Interviewer: The target is a histidine kinase/HSP90-like ATPase domain-containing protein from Streptomyces.

Its sequence is: MLLRTEFDAGGLPLLRSLVEEVGLRTGLAGAVRGALVQAVAEIAADAVEHGSGAGTVGIRSLDGALCCEVTEHGPGATAERSAGLGPRLAEALVTAPGAGGGRVRVHGTARGTSTTLSVPLPASATAPPATAPPAR

The starting minibinder is: MEYILRLIYKDKGKIRRAKIVSDSLEYLQGFLEQFLRFFKENGDKPVSYSLKDQFGKVYAKKKYNNLN

This is the structural model for those sequences.
């Protein structure tokens, strides 16, 4: 777990800073890092405005990607409850040209809404993915 | 192992509290440095901070005199 923190409306600026630092520490290119930070901010703002008013962000690296989960406590993702623009804006940001080809998914449960987003990590590009050895 | 950074600071006249958990001490130390730099550059200071592990060992701690 690279980061786990709670947020509310007043904590959104701090949350942006926390996510930005994770992007810097994990080596995300500036465009990818900017897209990630803004996407998490949009999902969190949606949770504040159209959800319970608070939530939790967890960030981890998994399978060559930086994975962010924004969880809010309240009613599950219903059509009316999910009408906010946050997940749509987040998806547009991480799928845009130059943003690294990220993904966004929304999961509704009886206990609340979880939005997961991911962007590729650059460190996986330096690993030897091919089995062919380099020239010796 | 988990490390816990607790921040107390003023934002637009309101006291705010944050609890940040990470398995990386280096991450929390780096974030704390950036957080403090932000206040210093704006001619201000937080209320307090503490950085501890899950067993209570202290890596950083400070309380500021924020007089009006």
């Amino acid at each position: 777990m690279l980061l786990r923190t709670e947020f509310d409306a007043g904590g959104l600026p701090l949350l942006r800073s926390l996510v930005e630092e994770v992007g810097l520490r994990t080596g995300l290119a500036g465009a990818v890092r900017g897209a990630l930070v803004q996407a998490v901010a949009e999902i969190a703002a949606d949770a504040v405005e159209h959800g319970s008013g608070a939530g939790t962000v967890g960030i981890r690296s998994l399978d060559g990607a930086l994975c962010c989960e924004v969880t809010e406590h309240g009613p599950g993702a219903t059509a009316e409850r999910s009408a906010g623009l946050g997940p749509r804006l987040a998806e547009a940001l991480v799928t845009a040209p130059g943003a690294g080809g990220g993904r966004v998914r929304v999961h509704g449960t009886a206990r609340g809404t979880s939005t997961t987003l991911s962007v590729p990590l650059p460190a996986s590009a330096t690993a030897p993915p091919a089995t062919a050895p380099p020239a010796r | 192992m988990e490390y816990i950074l607790r921040l107390i600071y003023k934002d637009k006249g309101k006291i705010r509290r944050a609890k940040i958990v990470s398995d990386s001490l280096e991450y929390l130390q780096g974030f704390l440095e950036q957080f403090l730099r932000f206040f210093k550059e704006n001619g201000d200071k937080p209320v307090s901070y503490s950085l501890k592990d899950q067993f209570g060992k202290v890596y950083a701690k400070k309380k500021y005199n924020n007089l009006n």

Designer: All the structures and binding effects we discuss are computed predictions, and none is a measurement.

Interviewer: What does I20D do to the binder?

Designer: Predicted affinity falls. I20, on the binder's second strand, rests against target L18, and with aspartate there the complex has no reliable pose. A charge is probably a poor neighbour for that leucine.

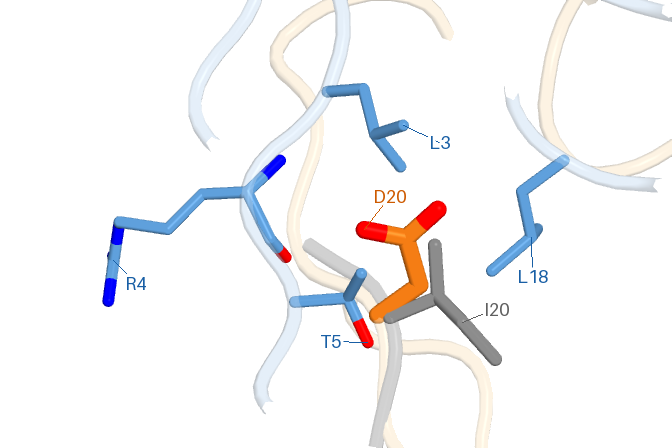
Binder mutation I20D is overlaid on the parent's pose, with the old side chain gray, the new one orange, and target L3, R4, T5 and L18 blue. In every panel, a dashed line is a polar contact in that particular model; the text goes by what most predictions agree on, which may be fewer bonds.

Interviewer: And I20L, at the same position?

Designer: It is also predicted to bind worse. Leucine is still hydrophobic but branches differently, which may alter the fit against target L18. The binder's placement is too uncertain to confirm that.

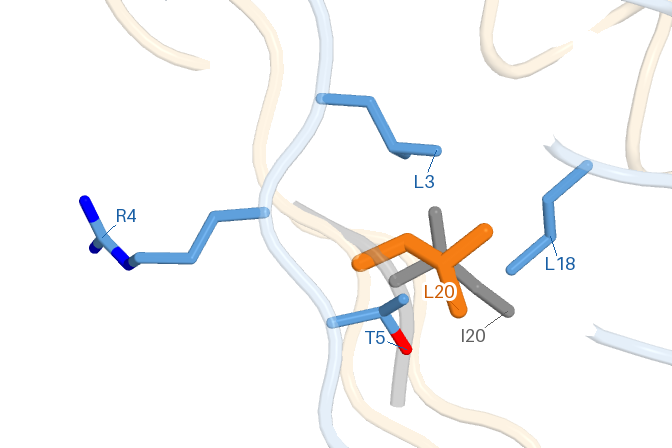
Binder mutation I20L is shown with target L3, R4, T5 and L18.

Interviewer: How does R16E/D23F fare?

Designer: The pair is predicted to diminish binding. In the parent sequence, R16 on the second strand touches target G10, while loop residue D23 hydrogen-bonds to the backbone of target M1. One mutation reverses a charge and the other replaces a charge with a ring. No dependable pose emerges, and either could be responsible.

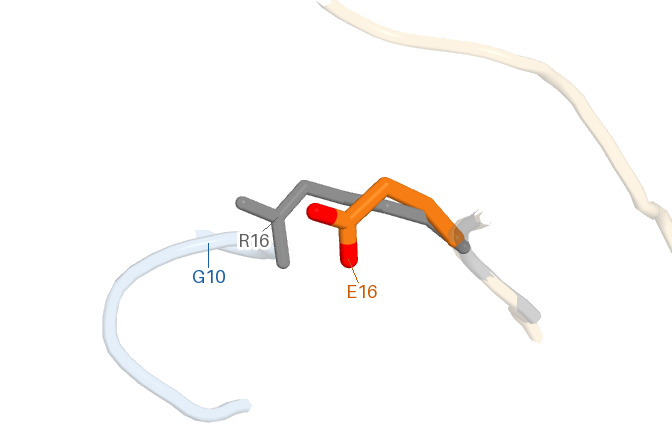
Binder mutation R16E is overlaid on the parent's pose beside target G10.

Interviewer: What about F31L?

Designer: It is predicted to be harmful. F31 reaches from the binder's helix across L14, S17, L18 and E21 on a target helix. Leucine presumably covers less of that surface than the broad ring, though its own contacts are unresolved.

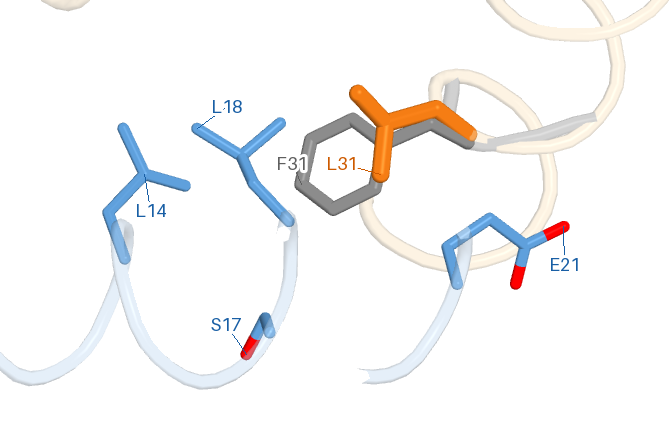
Binder mutation F31L is overlaid on the parent's pose near target L14, S17, L18 and E21.

Interviewer: What happens with S22T?

Designer: Predicted affinity falls. S22, on the binder's second strand, hydrogen-bonds to the backbone of target L2. Threonine keeps the hydroxyl but adds a methyl group that might crowd it. Without a trustworthy pose, that remains a guess.

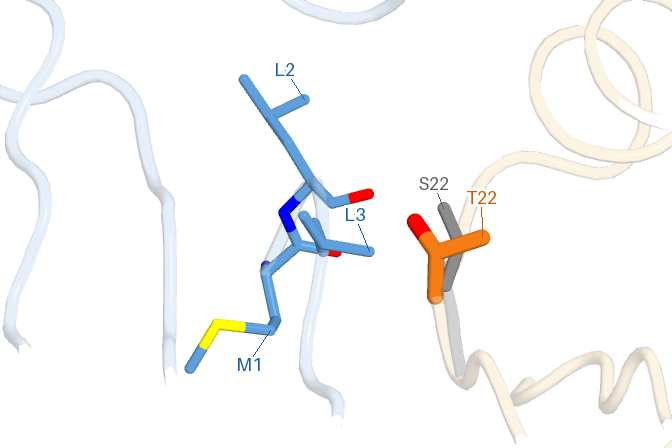
Binder mutation S22T is overlaid on the parent's pose near target M1, L2 and L3.

Interviewer: And V21E/D23V?

Designer: This design is predicted to bind worse, with no settled position on the target. Binder V21 normally pairs its backbone with target R4 and lies against that residue, while D23 bonds to target M1. Glutamate might seem a natural partner for arginine, but no benefit shows in this combination.

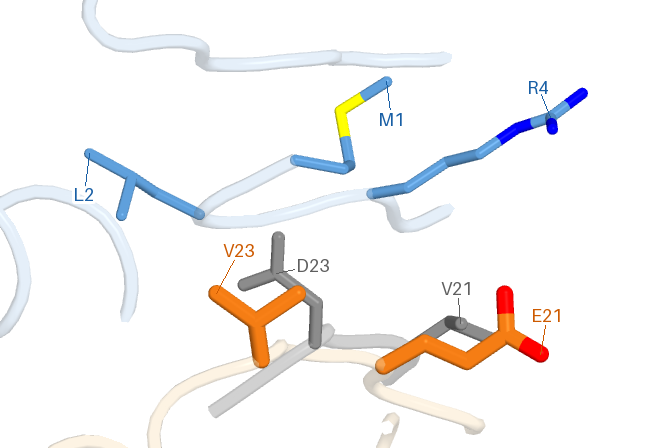
Binder mutations V21E/D23V are shown with target M1, L2 and R4.

Interviewer: How about E2Q/D23L?

Designer: Together they are predicted to be harmful. E2, in a binder loop, forms a salt bridge with target R4 that neutral glutamine cannot keep. Leucine at 23 offers target M1 no side-chain hydrogen bond. Either loss could matter, but the new interface is unclear.

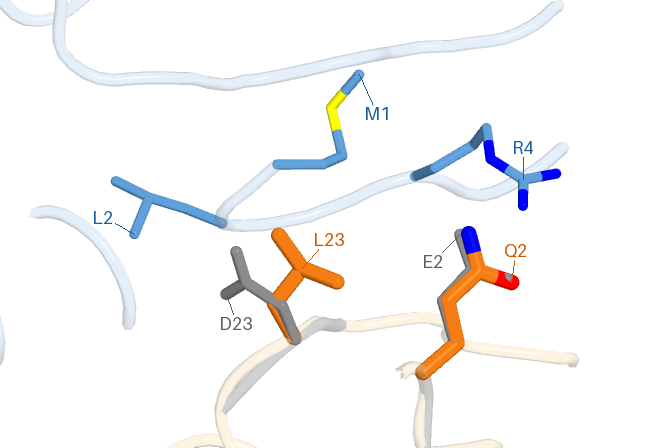
Binder mutations E2Q/D23L are overlaid on the parent's pose near target M1, L2 and R4.

Interviewer: What does R16L/I20S do?

Designer: Predicted binding is about the same, and the parent sequence stays. The original residues touch target G10 and L18, respectively, and their replacements cannot be placed reliably, so contacts don't explain this. It does caution against calling a hydrophobic residue at binder position 20 essential.

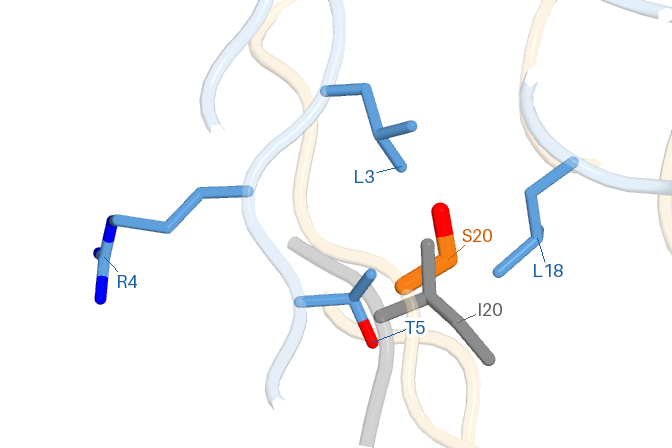
Binder mutation I20S is overlaid on the parent's pose near target L3, R4, T5 and L18.

Interviewer: And R16P alone?

Designer: It is predicted to diminish binding, and no clear pose shows whether the contact with target G10 survives. Proline restricts the backbone and lacks an amide hydrogen, so it may disturb the binder's strand in a way leucine would not.

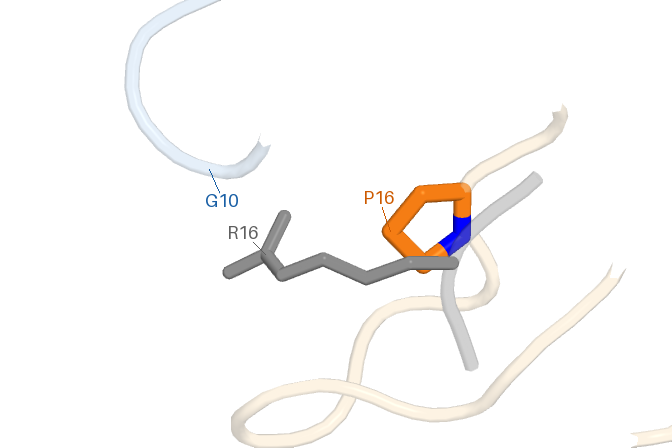
Binder mutation R16P is shown beside target G10.

Interviewer: What comes of A18V/F31N?

Designer: Predicted affinity falls, and the binder's position is again uncertain. A18, on its second strand, only grazes target L14, whereas F31 spreads over the target helix. Trading that ring for a small polar amide is a plausible cause, but valine's added bulk could contribute.

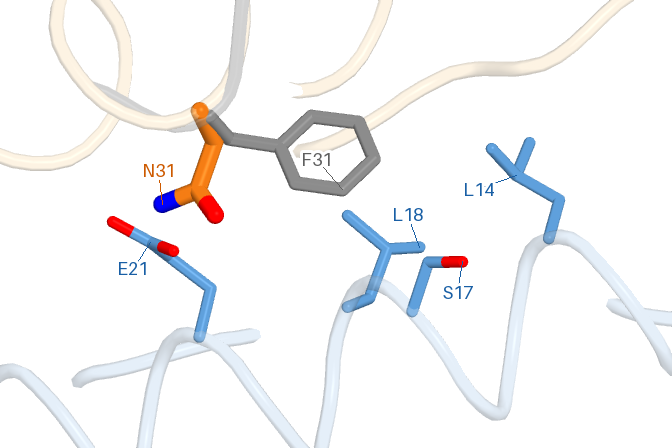
Binder mutation F31N is overlaid on the parent's pose near target L14, S17, L18 and E21.

Interviewer: What about L28A?

Designer: It is predicted to bind far better, and this design becomes the parent sequence. Position 28 is in the binder's helix, and neither leucine nor alanine there makes a lasting contact with the target. The changes appear nearby: binder Y27 gains target T26, and binder F31 exchanges target L14 and S17 for L3 and V22. Binder F35 also loses target L14. My inference is that the smaller side chain lets the helix settle differently, seating F31 between the target's strand and helix.

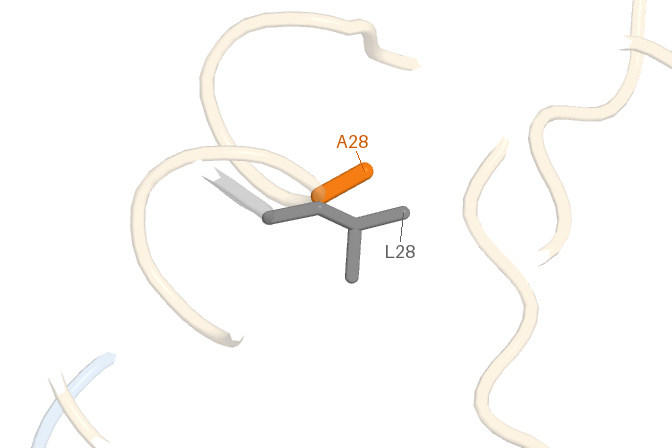
Binder mutation L28A is shown with no target residue close enough to draw.

Interviewer: With L28A carried forward, what does Y9A/G30N do?

Designer: Predicted affinity falls sharply, and no convincing pose remains. Y9, on the binder's first strand, lies against target L14, while G30 in its helix just brushes target E21 and R25. Alanine removes an aromatic surface, and asparagine adds a side chain where room may be scarce. Their effects can't be separated.

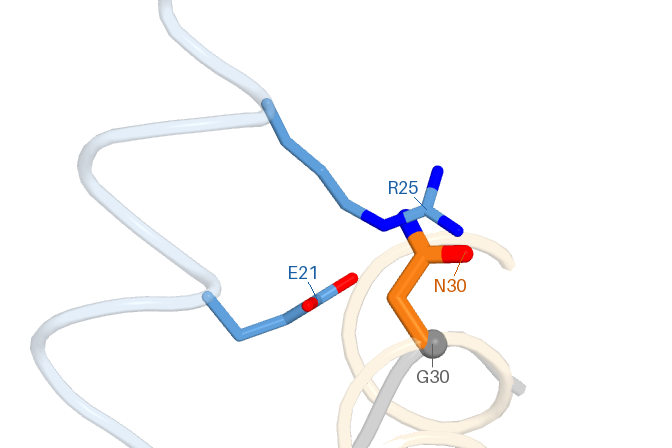
Binder mutation G30N is overlaid on the parent's pose near target E21 and R25.

Interviewer: How does D23Y compare with the parent sequence?

Designer: It is predicted to bind far worse. Tyrosine keeps the backbone pairing and packing with target M1, and binder V21 even gains contact with M1. What disappears is aspartate's additional hydrogen bond to the M1 backbone. That suggests the small acidic side chain helps secure this end of the interface, consistent with the earlier paired mutations that remove it.

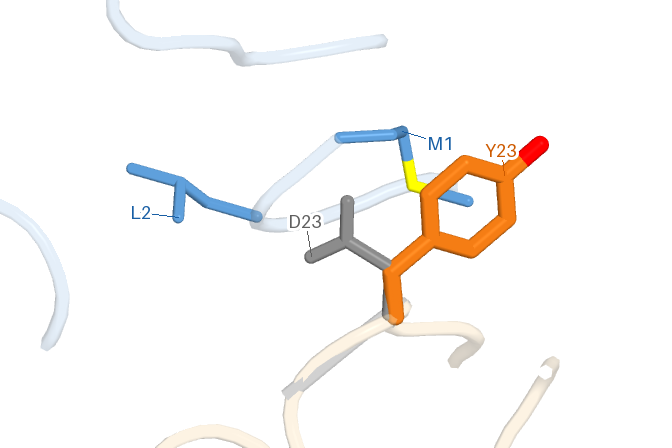
Binder mutation D23Y is shown with target M1 and L2.

Interviewer: And R16I/Y27F?

Designer: The pair is predicted to be harmless, with no real gain, so it isn't kept. Isoleucine touches target G10 as arginine does. In the binder's helix, phenylalanine retains tyrosine's contacts with target L2, V22, R25 and T26, and binder E33 gains a salt bridge to R25. The ring at 27 appears to matter more than its hydroxyl.

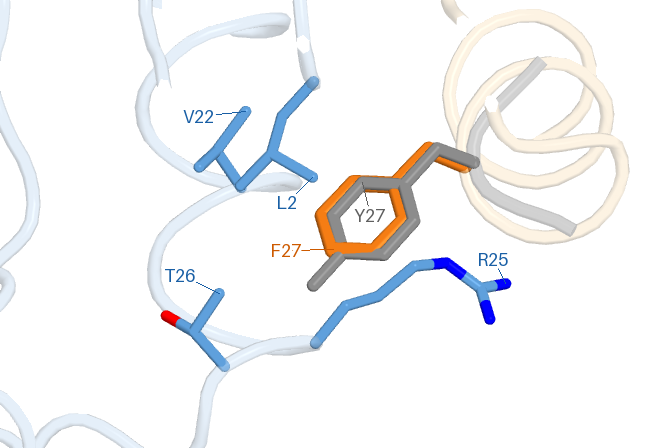
Binder mutation Y27F is shown with target L2, V22, R25 and T26.

Interviewer: What does Y27E do there?

Designer: It is predicted to be very harmful, leaving the binder without a well-defined placement. Glutamate could in principle pair with target R25, but it probably cannot replace a ring lying against target L2, V22 and T26 as well.

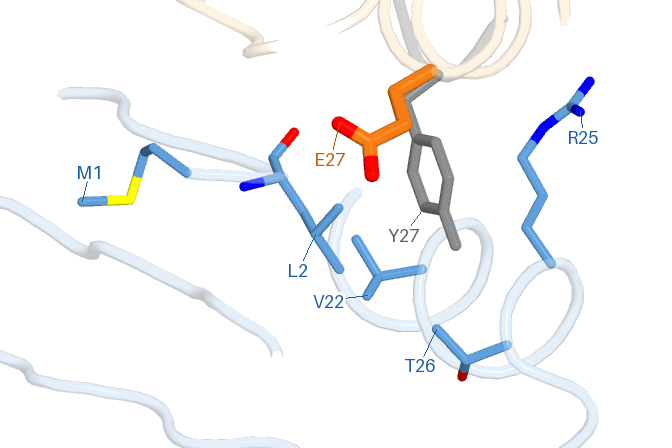
Binder mutation Y27E is overlaid on the parent's pose near target M1, L2, V22, R25 and T26.

Interviewer: How about L7K/F31I?

Designer: This design is predicted to bind worse. Binder F31 contacts target L3, L18, E21 and V22, and isoleucine keeps only L3, which binder I20 now touches too. On the binder's first strand, position 7 goes from skimming target L14 to skimming L18. Lost ring coverage fits the F31L result, although lysine near these leucines may also carry a cost.

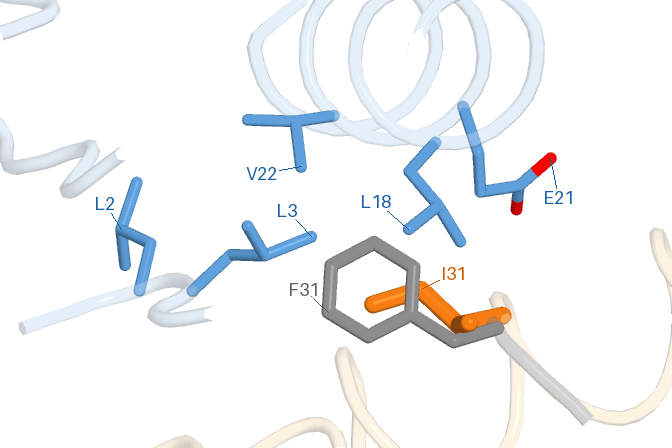
Binder mutation F31I is shown with target L2, L3, L18, E21 and V22.

Interviewer: What happens with F38Y?

Designer: Predicted affinity is essentially unchanged, so the parent sequence keeps F38. That helix residue sits against target P13 and L14, while tyrosine makes only glancing contact with P13 and S17. This edge of the interface seems to tolerate an added hydroxyl and looser packing.

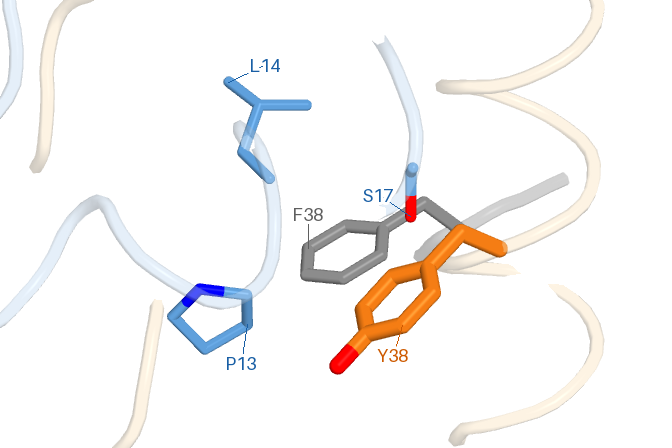
Binder mutation F38Y is shown with target P13, L14 and S17.

Interviewer: And F35S/K40R?

Designer: The pair is predicted to boost binding greatly, and both mutations join the parent sequence. Both lie in the binder's helix. F35 has no persistent target contact in the L28A background, and serine only lightly touches target L14 and L18. Position 40 has no steady contact as either lysine or arginine.

Elsewhere, binder Q34 gains a hydrogen bond to target S17 and binder F38 gains packing against it, while binder Y27 loses target V22 and T26. Removing a bulky ring may let this part of the helix approach the target, but neither mutation appears alone, so the credit belongs to the pair.

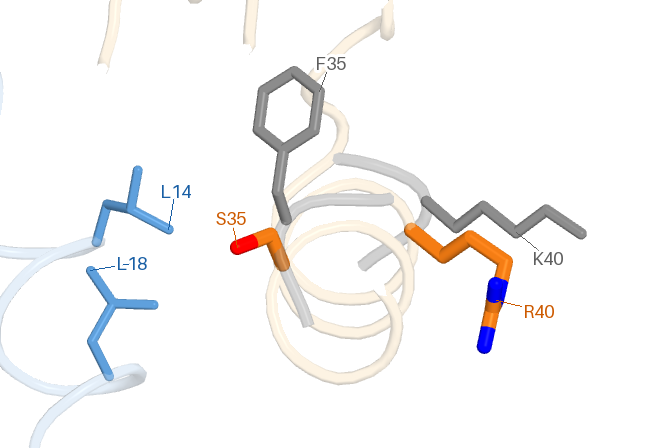
Binder mutations F35S/K40R are shown with target L14 and L18.

Interviewer: Which design is best overall?

Designer: The one carrying L28A/F35S/K40R. It is predicted to bind far better than the starting design, and its interface is modelled with confidence.

Its sequence is: MEYILRLIYKDKGKIRRAKIVSDSLEYAQGFLEQSLRFFRENGDKPVSYSLKDQFGKVYAKKKYNNLN

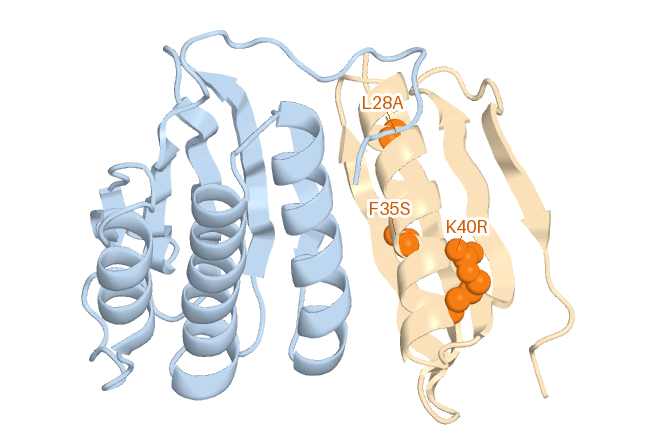
The whole final complex shows the target in pale blue and the binder in pale orange, with the L28A/F35S/K40R side chains as orange spheres.

Interviewer: What does this target want from a binder?

Designer: The predictions favor a strand that pairs with the start of the target chain, plus a helix that lays aromatic rings on the neighbouring hydrophobic surface. Binder K19, V21, S22 and D23 hydrogen-bond to target T5, R4, L2 and M1, respectively. Small polar side chains are favored at the end of that run, with serine preferred to threonine at 22 and aspartate strongly preferred to tyrosine at 23.

On the binder's helix, they favor phenylalanine at 31, against target L2, L3, L18, E21 and V22. Tyrosine or phenylalanine appears to suit 27, by target L2 and R25, and also 38, by target P13. Binder Q34 supplies a hydrogen bond to target S17, and binder Y9 covers target L14. The acidic binder residues E2 and E26 pair with target R4 and R25, though no design isolates the contributions of these positions.

The predictions argue against proline at binder position 16, aspartate or leucine at 20, glutamate at 27 and smaller nonaromatic residues at 31. They do favor less bulk beside the contacting rings: alanine at 28, and serine at 35 together with arginine at 40. Those positions scarcely touch the target, but they may govern how the rest of the helix meets it.